# Designing a nanobody against a cytochrome b5 heme-binding domain protein

The target was a cytochrome b5 heme-binding domain-containing protein from Embryophyta.

Target sequence, possibly a single domain of the protein: MASIGDISAAQLSRYNGTNDALPILVAIRGKIYDVTSGKSFYGPGGSYAMFSGKDASRALAKMSTKQEDVVADLDGLTDKEIGVLDDWDRKFAAKYPVVGRVTDS

Starting nanobody, numbered sequentially along the chain: EVQLVESGGGLVQPGGSLTLSCAASGSTFIFDIMAWYRQAPGKKRELVAGITIGGNEVYMDSVKGRFTISRDNAKNSVYLQMNSLRAEDTAVYYCAADKDSPFFFDYWGQGTLVTVSS

Here is the predicted structure of the unmutated complex.
Amino acid sequence: MASIGDISAAQLSRYNGTNDALPILVAIRGKIYDVTSGKSFYGPGGSYAMFSGKDASRALAKMSTKQEDVVADLDGLTDKEIGVLDDWDRKFAAKYPVVGRVTDS
Amino acid sequence: EVQLVESGGGLVQPGGSLTLSCAASGSTFIFDIMAWYRQAPGKKRELVAGITIGGNEVYMDSVKGRFTISRDNAKNSVYLQMNSLRAEDTAVYYCAADKDSPFFFDYWGQGTLVTVSS
């Protein structure tokens, strides 16, 4: 089971790679992945650093790195876009441990 | 060793159609995701469409309903059917592919020019 447990989006934001004492976390469909082993991508200066400490669900569904898409909200997305998100979620699950879930509080 | 080669670009009238093709060579595997990007002069490269190995597709808003991405895994190829072309679709179109990177496209083609002009 997850070592971080259930945390808020505000609490998640601390795990953005700027503090070496903390893991780097990314949320996808409410699941929190520990992506610390991918620090070259998710750490400061990495190509995916914008996702660290955030819910990347909409961005992954749209294959977008725009800041306005780094949110959990999936309203208005097509079934095909949701399928893209699920394919990315599957890739994350194969590479990174799930350590908790995001609450909406 | 792995190379992506685009073809099918050219000059086309507004409202016309083109099919872009991208073939991968030197690969011993099927890519997890393939995509088309485009870059107009003076602008950043932007995603046009992507397709996963499972056939799930994403499109940028301005091309939805006009463009269709597809792939043929046996030929390790991806295609972009471009219909109802507009002047703003003029750009160099790049094929991109990803295998083991969760979000990076490790492989890119050289690009093929599409010009939409009356």

All structures and outcomes described here were predicted by computation, and none was checked by experiment.

## The CDR2 region

The first candidate combined G50I in the binder's CDR2 with K99F in its CDR3. Neither original residue had assignable contacts, because the starting nanobody could not be placed reliably on the target. The pair ranked lower, and the starting design remained the reference. The candidate's placement was also uncertain, and the loss could not be traced to either substitution.

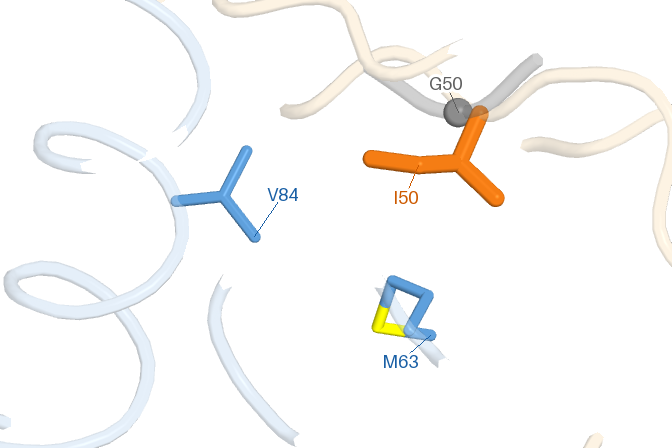
G50I is shown near target Met63 and Val84, with the old side chain in gray, the new one in orange and target residues in blue. Here and below, any dashes link polar atoms that lie close in one sampled model; a bond that most other predictions lack is treated as absent in the text.

T52R replaced the binder's Thr52, whose partners were unknown, with a long, positively charged arginine. Predicted binding was weaker. No dependable binding mode emerged to explain why.

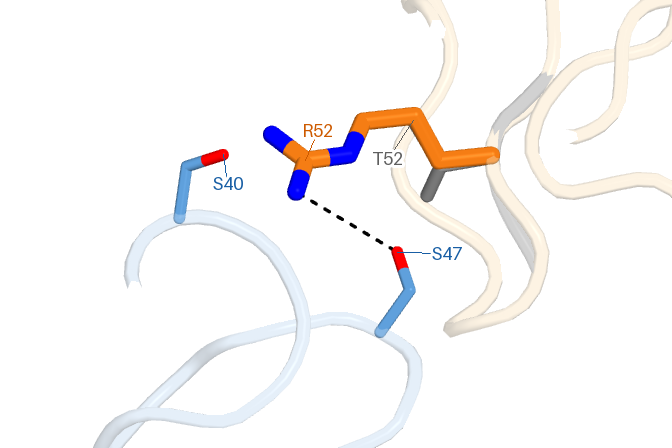
T52R is shown with target Ser40 and Ser47, the old binder superimposed on the new pose.

T52Y exchanged the same threonine for tyrosine, which carries its hydroxyl on an aromatic ring. The result was a predicted loss. Contacts again could not be assigned, but losses with two chemically different, bulky residues suggested that position 52 preferred a small side chain.

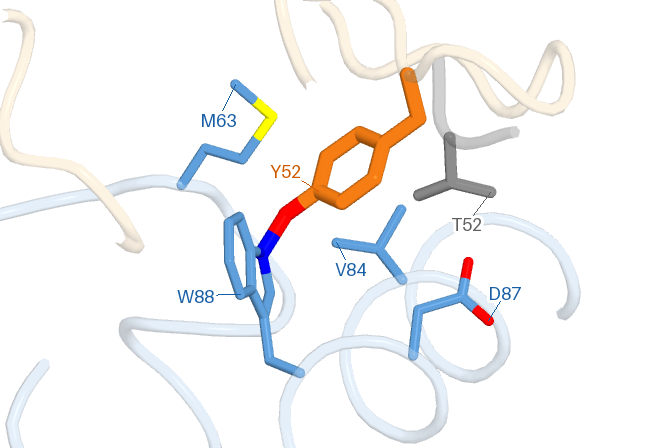
T52Y appears with target Met63, Val84, Asp87 and Trp88.

N56Q lengthened the binder's Asn56, also without defined partners, by one methylene group while keeping its amide. The candidate ranked about level with the reference and was not kept. Its position on the target remained unresolved.

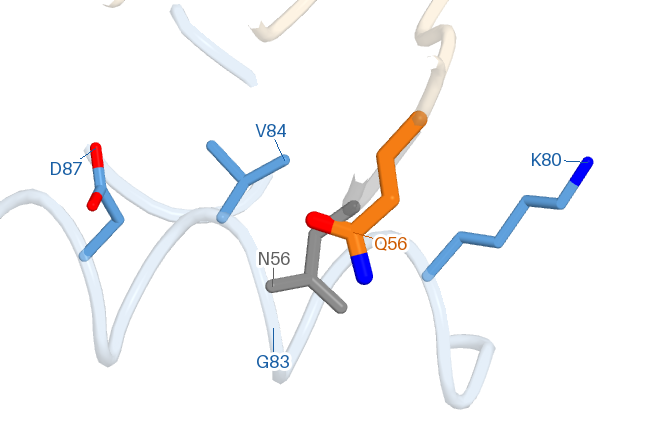
N56Q is drawn with target Lys80, Gly83, Val84 and Asp87.

## CDR3 and the target's aromatic residues

In CDR3, F103M traded the rigid ring of Phe103, whose contacts were undetermined, for a flexible hydrophobic chain. Predicted binding was essentially unchanged. Methionine did not settle the binder's orientation, and phenylalanine stayed.

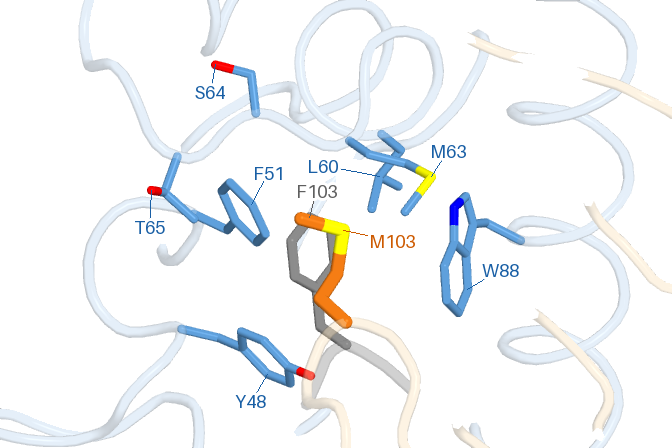
F103M is shown among target Tyr48, Phe51, Leu60, Met63, Ser64, Thr65 and Trp88.

D98R reversed the charge of the binder's Asp98, which had no established partner. There was neither a predicted gain nor a loss. The complex could now be modelled with confidence, with Arg98 forming a salt bridge to target Asp87 and resting against target Trp88. Plausible contacts alone did not make a better design, however, and the reference stood.

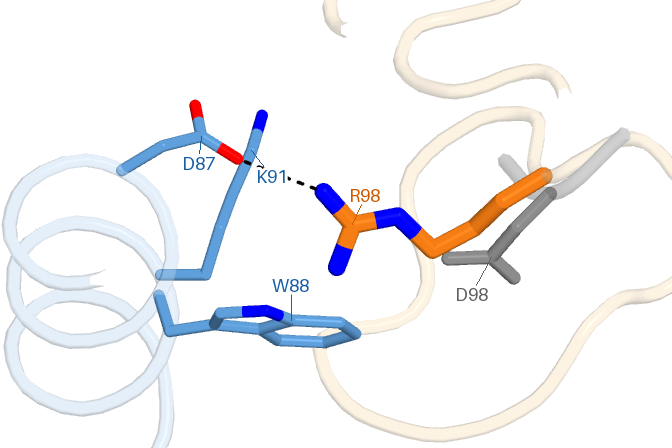
D98R appears with target Asp87, Trp88 and Lys91.

F103R put a charged side chain in place of the binder's Phe103, still unplaced in the reference. The ranking hardly moved, and the substitution was set aside. Arg103 lay against target Phe41 and Tyr48. Arginine can stack on aromatic rings, but the cost of bringing a charge into nonpolar surroundings may have cancelled any benefit.

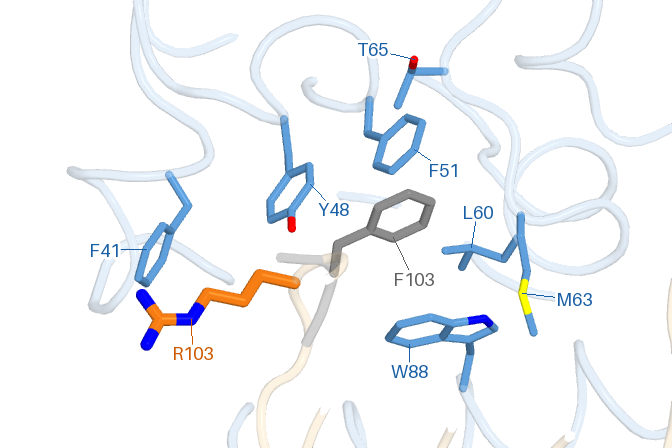
F103R is drawn with target Phe41, Tyr48, Phe51, Leu60, Met63, Thr65 and Trp88.

F103L replaced the same phenylalanine with a smaller, branched hydrocarbon. This candidate ranked higher and became the reference. Leu103 nestled among target Tyr48, Phe51, Leu60, Trp88 and Phe92, with a backbone hydrogen bond to Tyr48. Since phenylalanine and methionine are also hydrophobic, leucine's advantage probably lay in how its shape fitted this largely aromatic pocket.

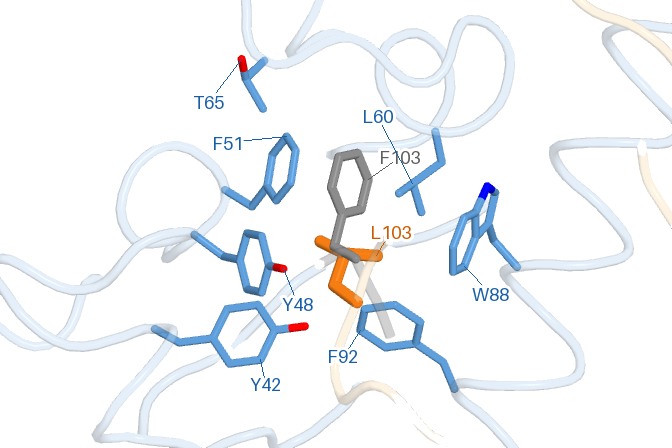
F103L is shown among target Tyr42, Tyr48, Phe51, Leu60, Thr65, Trp88 and Phe92.

D98N removed the charge from the binder's Asp98, which in the new reference formed a salt bridge with target Lys91. The predicted gain was large, and the substitution was carried forward. Asn98 held Lys91 through a hydrogen bond instead.

Contacts also shifted elsewhere. Binder Ile33 met target Asp87 and binder Val58 met target Val84, while binder Asp32 approached the like charge of Asp87. Binder Thr52 lost its hydrogen bond to Asp87, and binder Pro102 left target Phe41 and Tyr42. The neutral amide may have let the whole nanobody seat more favorably.

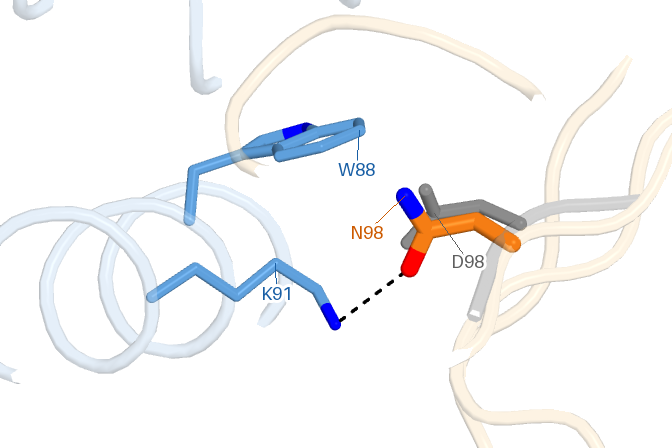
D98N appears with target Trp88 and Lys91.

S101A deleted the hydroxyl of the binder's Ser101, which only grazed target Trp88 and Lys91. Predicted binding was stronger, making this candidate the reference. Ala101 made only a marginal contact with Lys91, so the contacts did not explain the gain.

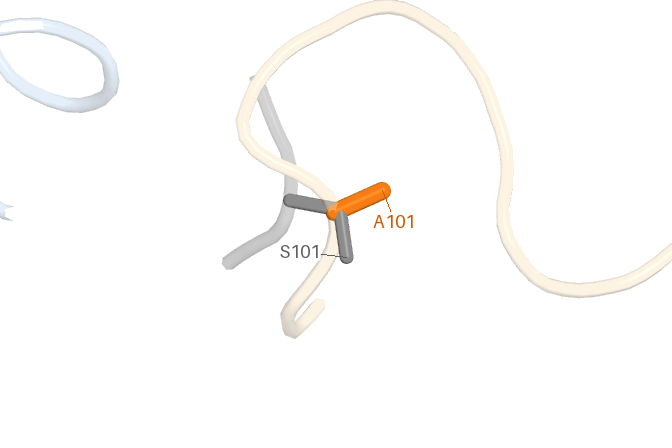
S101A is shown with no target residue near enough to draw.

## CDR2 and CDR3 along the target's helices

V58I added a methylene group to the binder's Val58, which sat against target Lys62, Met63, Glu81 and Val84. The candidate ranked far lower. Ile58 touched the same residues, but binder Glu57 lost its salt bridge to target Lys80, while binder Gly55 gained a backbone hydrogen bond to that lysine. The site may have been too snug to accept extra bulk without displacing CDR2.

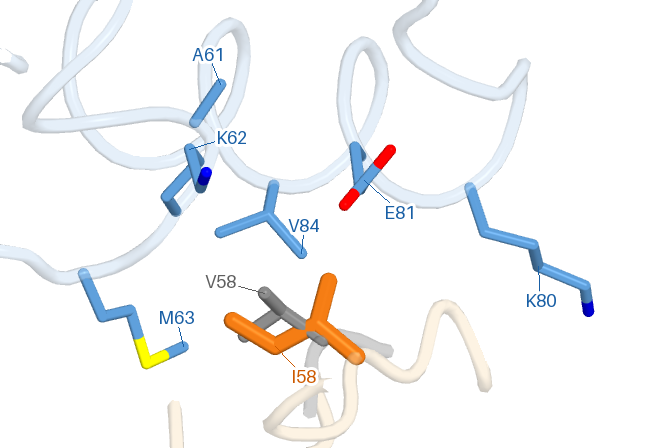
V58I is drawn with target Ala61, Lys62, Met63, Lys80, Glu81 and Val84.

L103T placed a shorter, polar residue where the binder's leucine contacted target Tyr48, Phe51, Leu60, Trp88 and Phe92. A predicted loss followed, and leucine was retained. Thr103 reached only target Phe41 and Tyr48. Binder Pro102 and Phe104 gained backbone hydrogen bonds and Phe104 met target Leu60, but binder Val58 parted from target Val84. These adjustments apparently could not make up for an underfilled hydrophobic pocket.

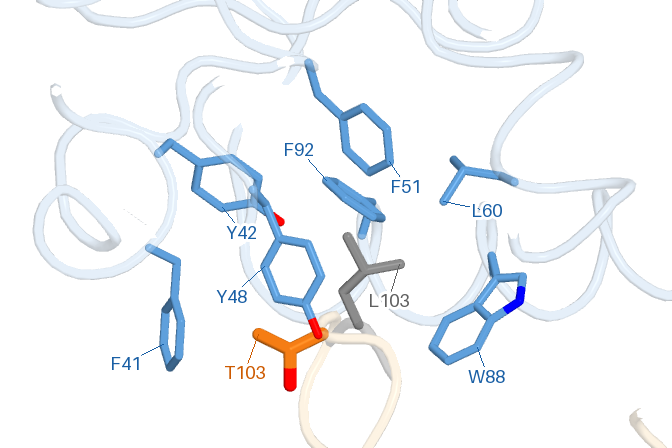
L103T is shown among target Phe41, Tyr42, Tyr48, Phe51, Leu60, Trp88 and Phe92.

E57K reversed the charge of the binder's Glu57, which lay against target Lys80 in a salt bridge. Predicted binding stayed about the same, and the reference was unchanged. Lys57 merely brushed target Lys80, Glu81 and Val84. The salt bridge therefore seemed to contribute little, as is common for ion pairs exposed to water.

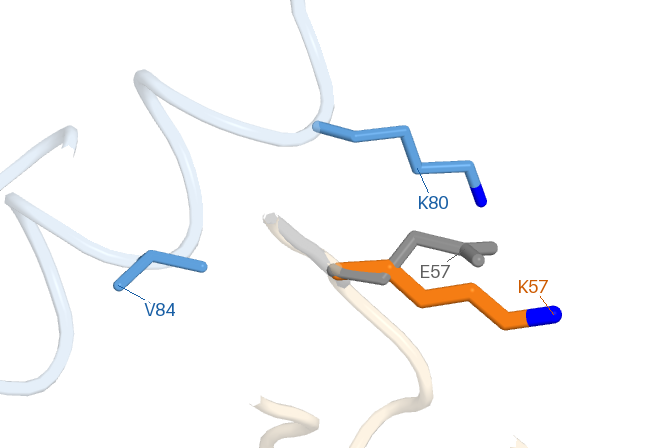
E57K appears with target Lys80 and Val84.

N98D restored aspartate in place of the binder's Asn98, which touched target Trp88 and hydrogen-bonded to target Lys91. The reversion ranked lower. Asp98 kept the tryptophan contact and regained the salt bridge, while CDR3 shifted: among other changes, Pro102 left target Lys95 and Tyr96 for Phe41. As neither aspartate nor, in an earlier background, arginine had offered an advantage, a neutral amide appeared to suit this site beside an aromatic ring.

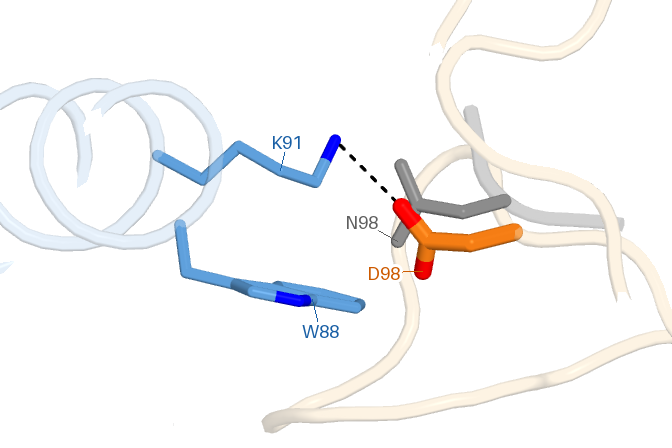
N98D is drawn with target Trp88 and Lys91.

The next candidate paired G54R with V58T. The binder's Gly54 had no consistent contact, whereas its Val58 lay against target Lys62, Met63, Glu81 and Val84. Together they gave a predicted gain, and both entered the reference.

Arg54 formed a salt bridge with target Asp87 and leaned on target Arg90 despite their like charges. Thr58, close to valine in size, gave up Val84 but kept the other neighbors and added a hydrogen bond to Glu81. Binder Asn56 moved from target Lys80 to Val84 and hydrogen-bonded to Asp87, and binder Pro102 picked up target Phe41. Better pairing with the target's acidic residues was a plausible cause, but neither substitution was tested alone.

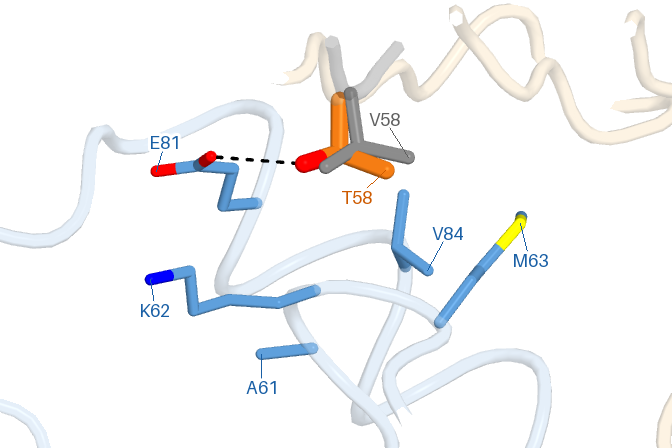
V58T is shown with target Ala61, Lys62, Met63, Glu81 and Val84.

T52K and R54E were then introduced together. Binder Thr52 touched target Val84 and hydrogen-bonded to target Asp87, the salt-bridge partner of binder Arg54. Predicted binding was much weaker, and the nanobody could no longer be placed reliably. Lysine may have been too large, in keeping with the earlier substitutions at position 52, and glutamate may have repelled Asp87. Their separate effects could not be distinguished.

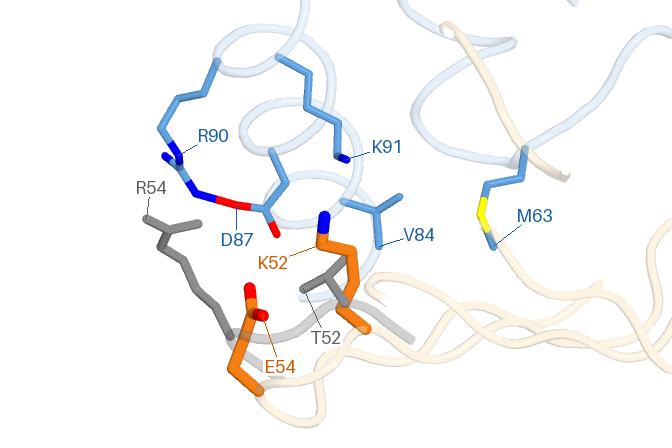
T52K and R54E appear with target Met63, Val84, Asp87, Arg90 and Lys91.

## CDR1 and the neighboring loops

In CDR1, I33D introduced a carboxylate where the binder's Ile33 rested on target Met63 and Trp88. The predicted loss was large. Asp33 still touched both and even hydrogen-bonded to Trp88, but binder Asn98 lost its contacts with target Trp88 and Lys91, and binder Asp32 no longer lay against Lys91. The new hydrogen bond probably could not repay the cost of stripping water from a charge on this nonpolar patch.

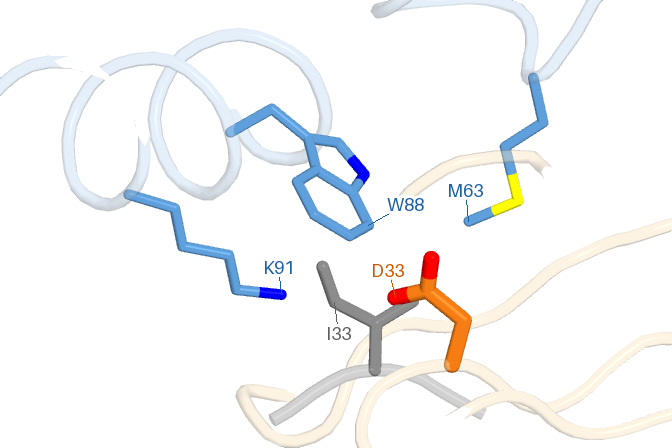
I33D is drawn with target Met63, Trp88 and Lys91.

G55E added an acidic side chain to the binder's Gly55, which made a backbone hydrogen bond to target Lys80. The candidate ranked alongside the reference and was not adopted. Glu55 only skimmed Lys80, and binder Asp32 and Lys99 lost, respectively, their packing and backbone hydrogen bond with target Lys91. These interactions seemed to be dispensable.

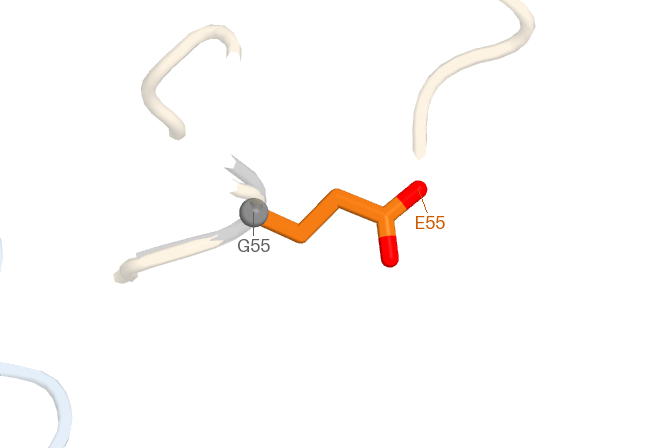
G55E is shown without target residues, none being close enough to draw.

K99Y put an aromatic ring on the binder's CDR3 at Lys99, which made a backbone hydrogen bond to target Lys91. No appreciable change in predicted binding resulted, and lysine stayed. Tyr99 preserved the bond, although binder Asp32 lost its packing against Lys91. A contact made through the backbone plausibly left the choice of side chain fairly free.

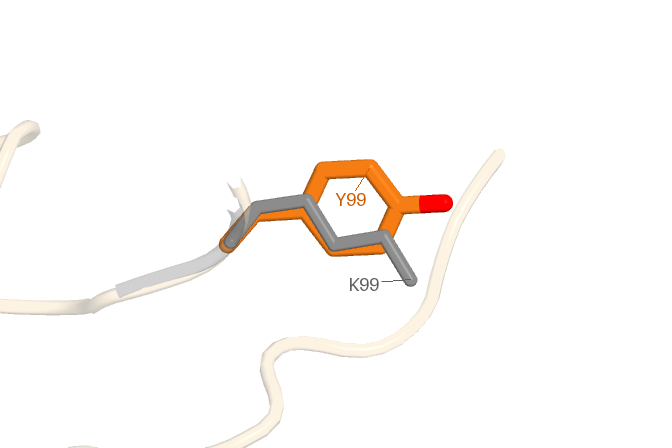
K99Y appears with no target residue within drawing distance.

## The interface as a whole

The best design carried G54R, V58T, D98N, S101A and F103L. It ranked far higher than the starting nanobody and had a confidently predicted interface.

Final sequence: EVQLVESGGGLVQPGGSLTLSCAASGSTFIFDIMAWYRQAPGKKRELVAGITIRGNETYMDSVKGRFTISRDNAKNSVYLQMNSLRAEDTAVYYCAANKDAPLFFDYWGQGTLVTVSS

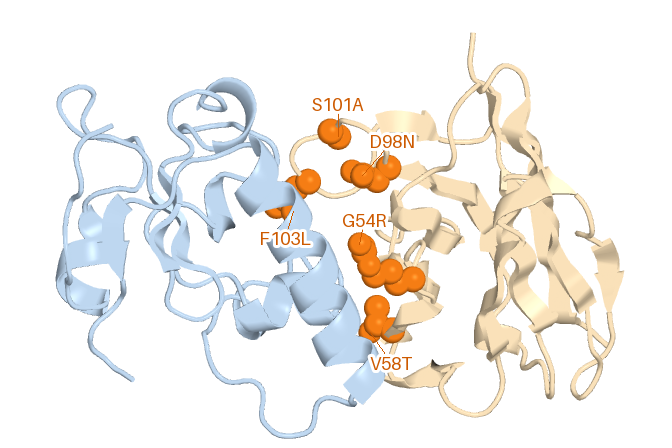
The final complex is shown with the target in pale blue, the binder in pale orange and the side chains that differ from the start as orange spheres.

The predictions favored a hydrophobic center bordered by polar contacts. At binder position 103 they preferred leucine, fitted among target Tyr48, Phe51, Leu60, Trp88 and Phe92. Binder Ile33 and Phe104 covered target Met63 and Trp88, with binder Leu47 and Pro102 extending the nonpolar surface, although only Ile33 of these was varied. Nearby, the models favored neutral asparagine at binder position 98, facing target Lys91, and alanine at 101 for reasons that remained unclear.

In CDR2, the favored arrangement had a small threonine at 52 beside target Asp87, together with the pair of arginine at 54 and threonine at 58, which engaged target Asp87 and Glu81. Binder positions 55, 57 and 99 tolerated the substitutions tried. The predictions argued against bulky residues at 52, extra bulk at 58, a negative charge at 33 or 98 and possibly at 54, and a short polar side chain at 103.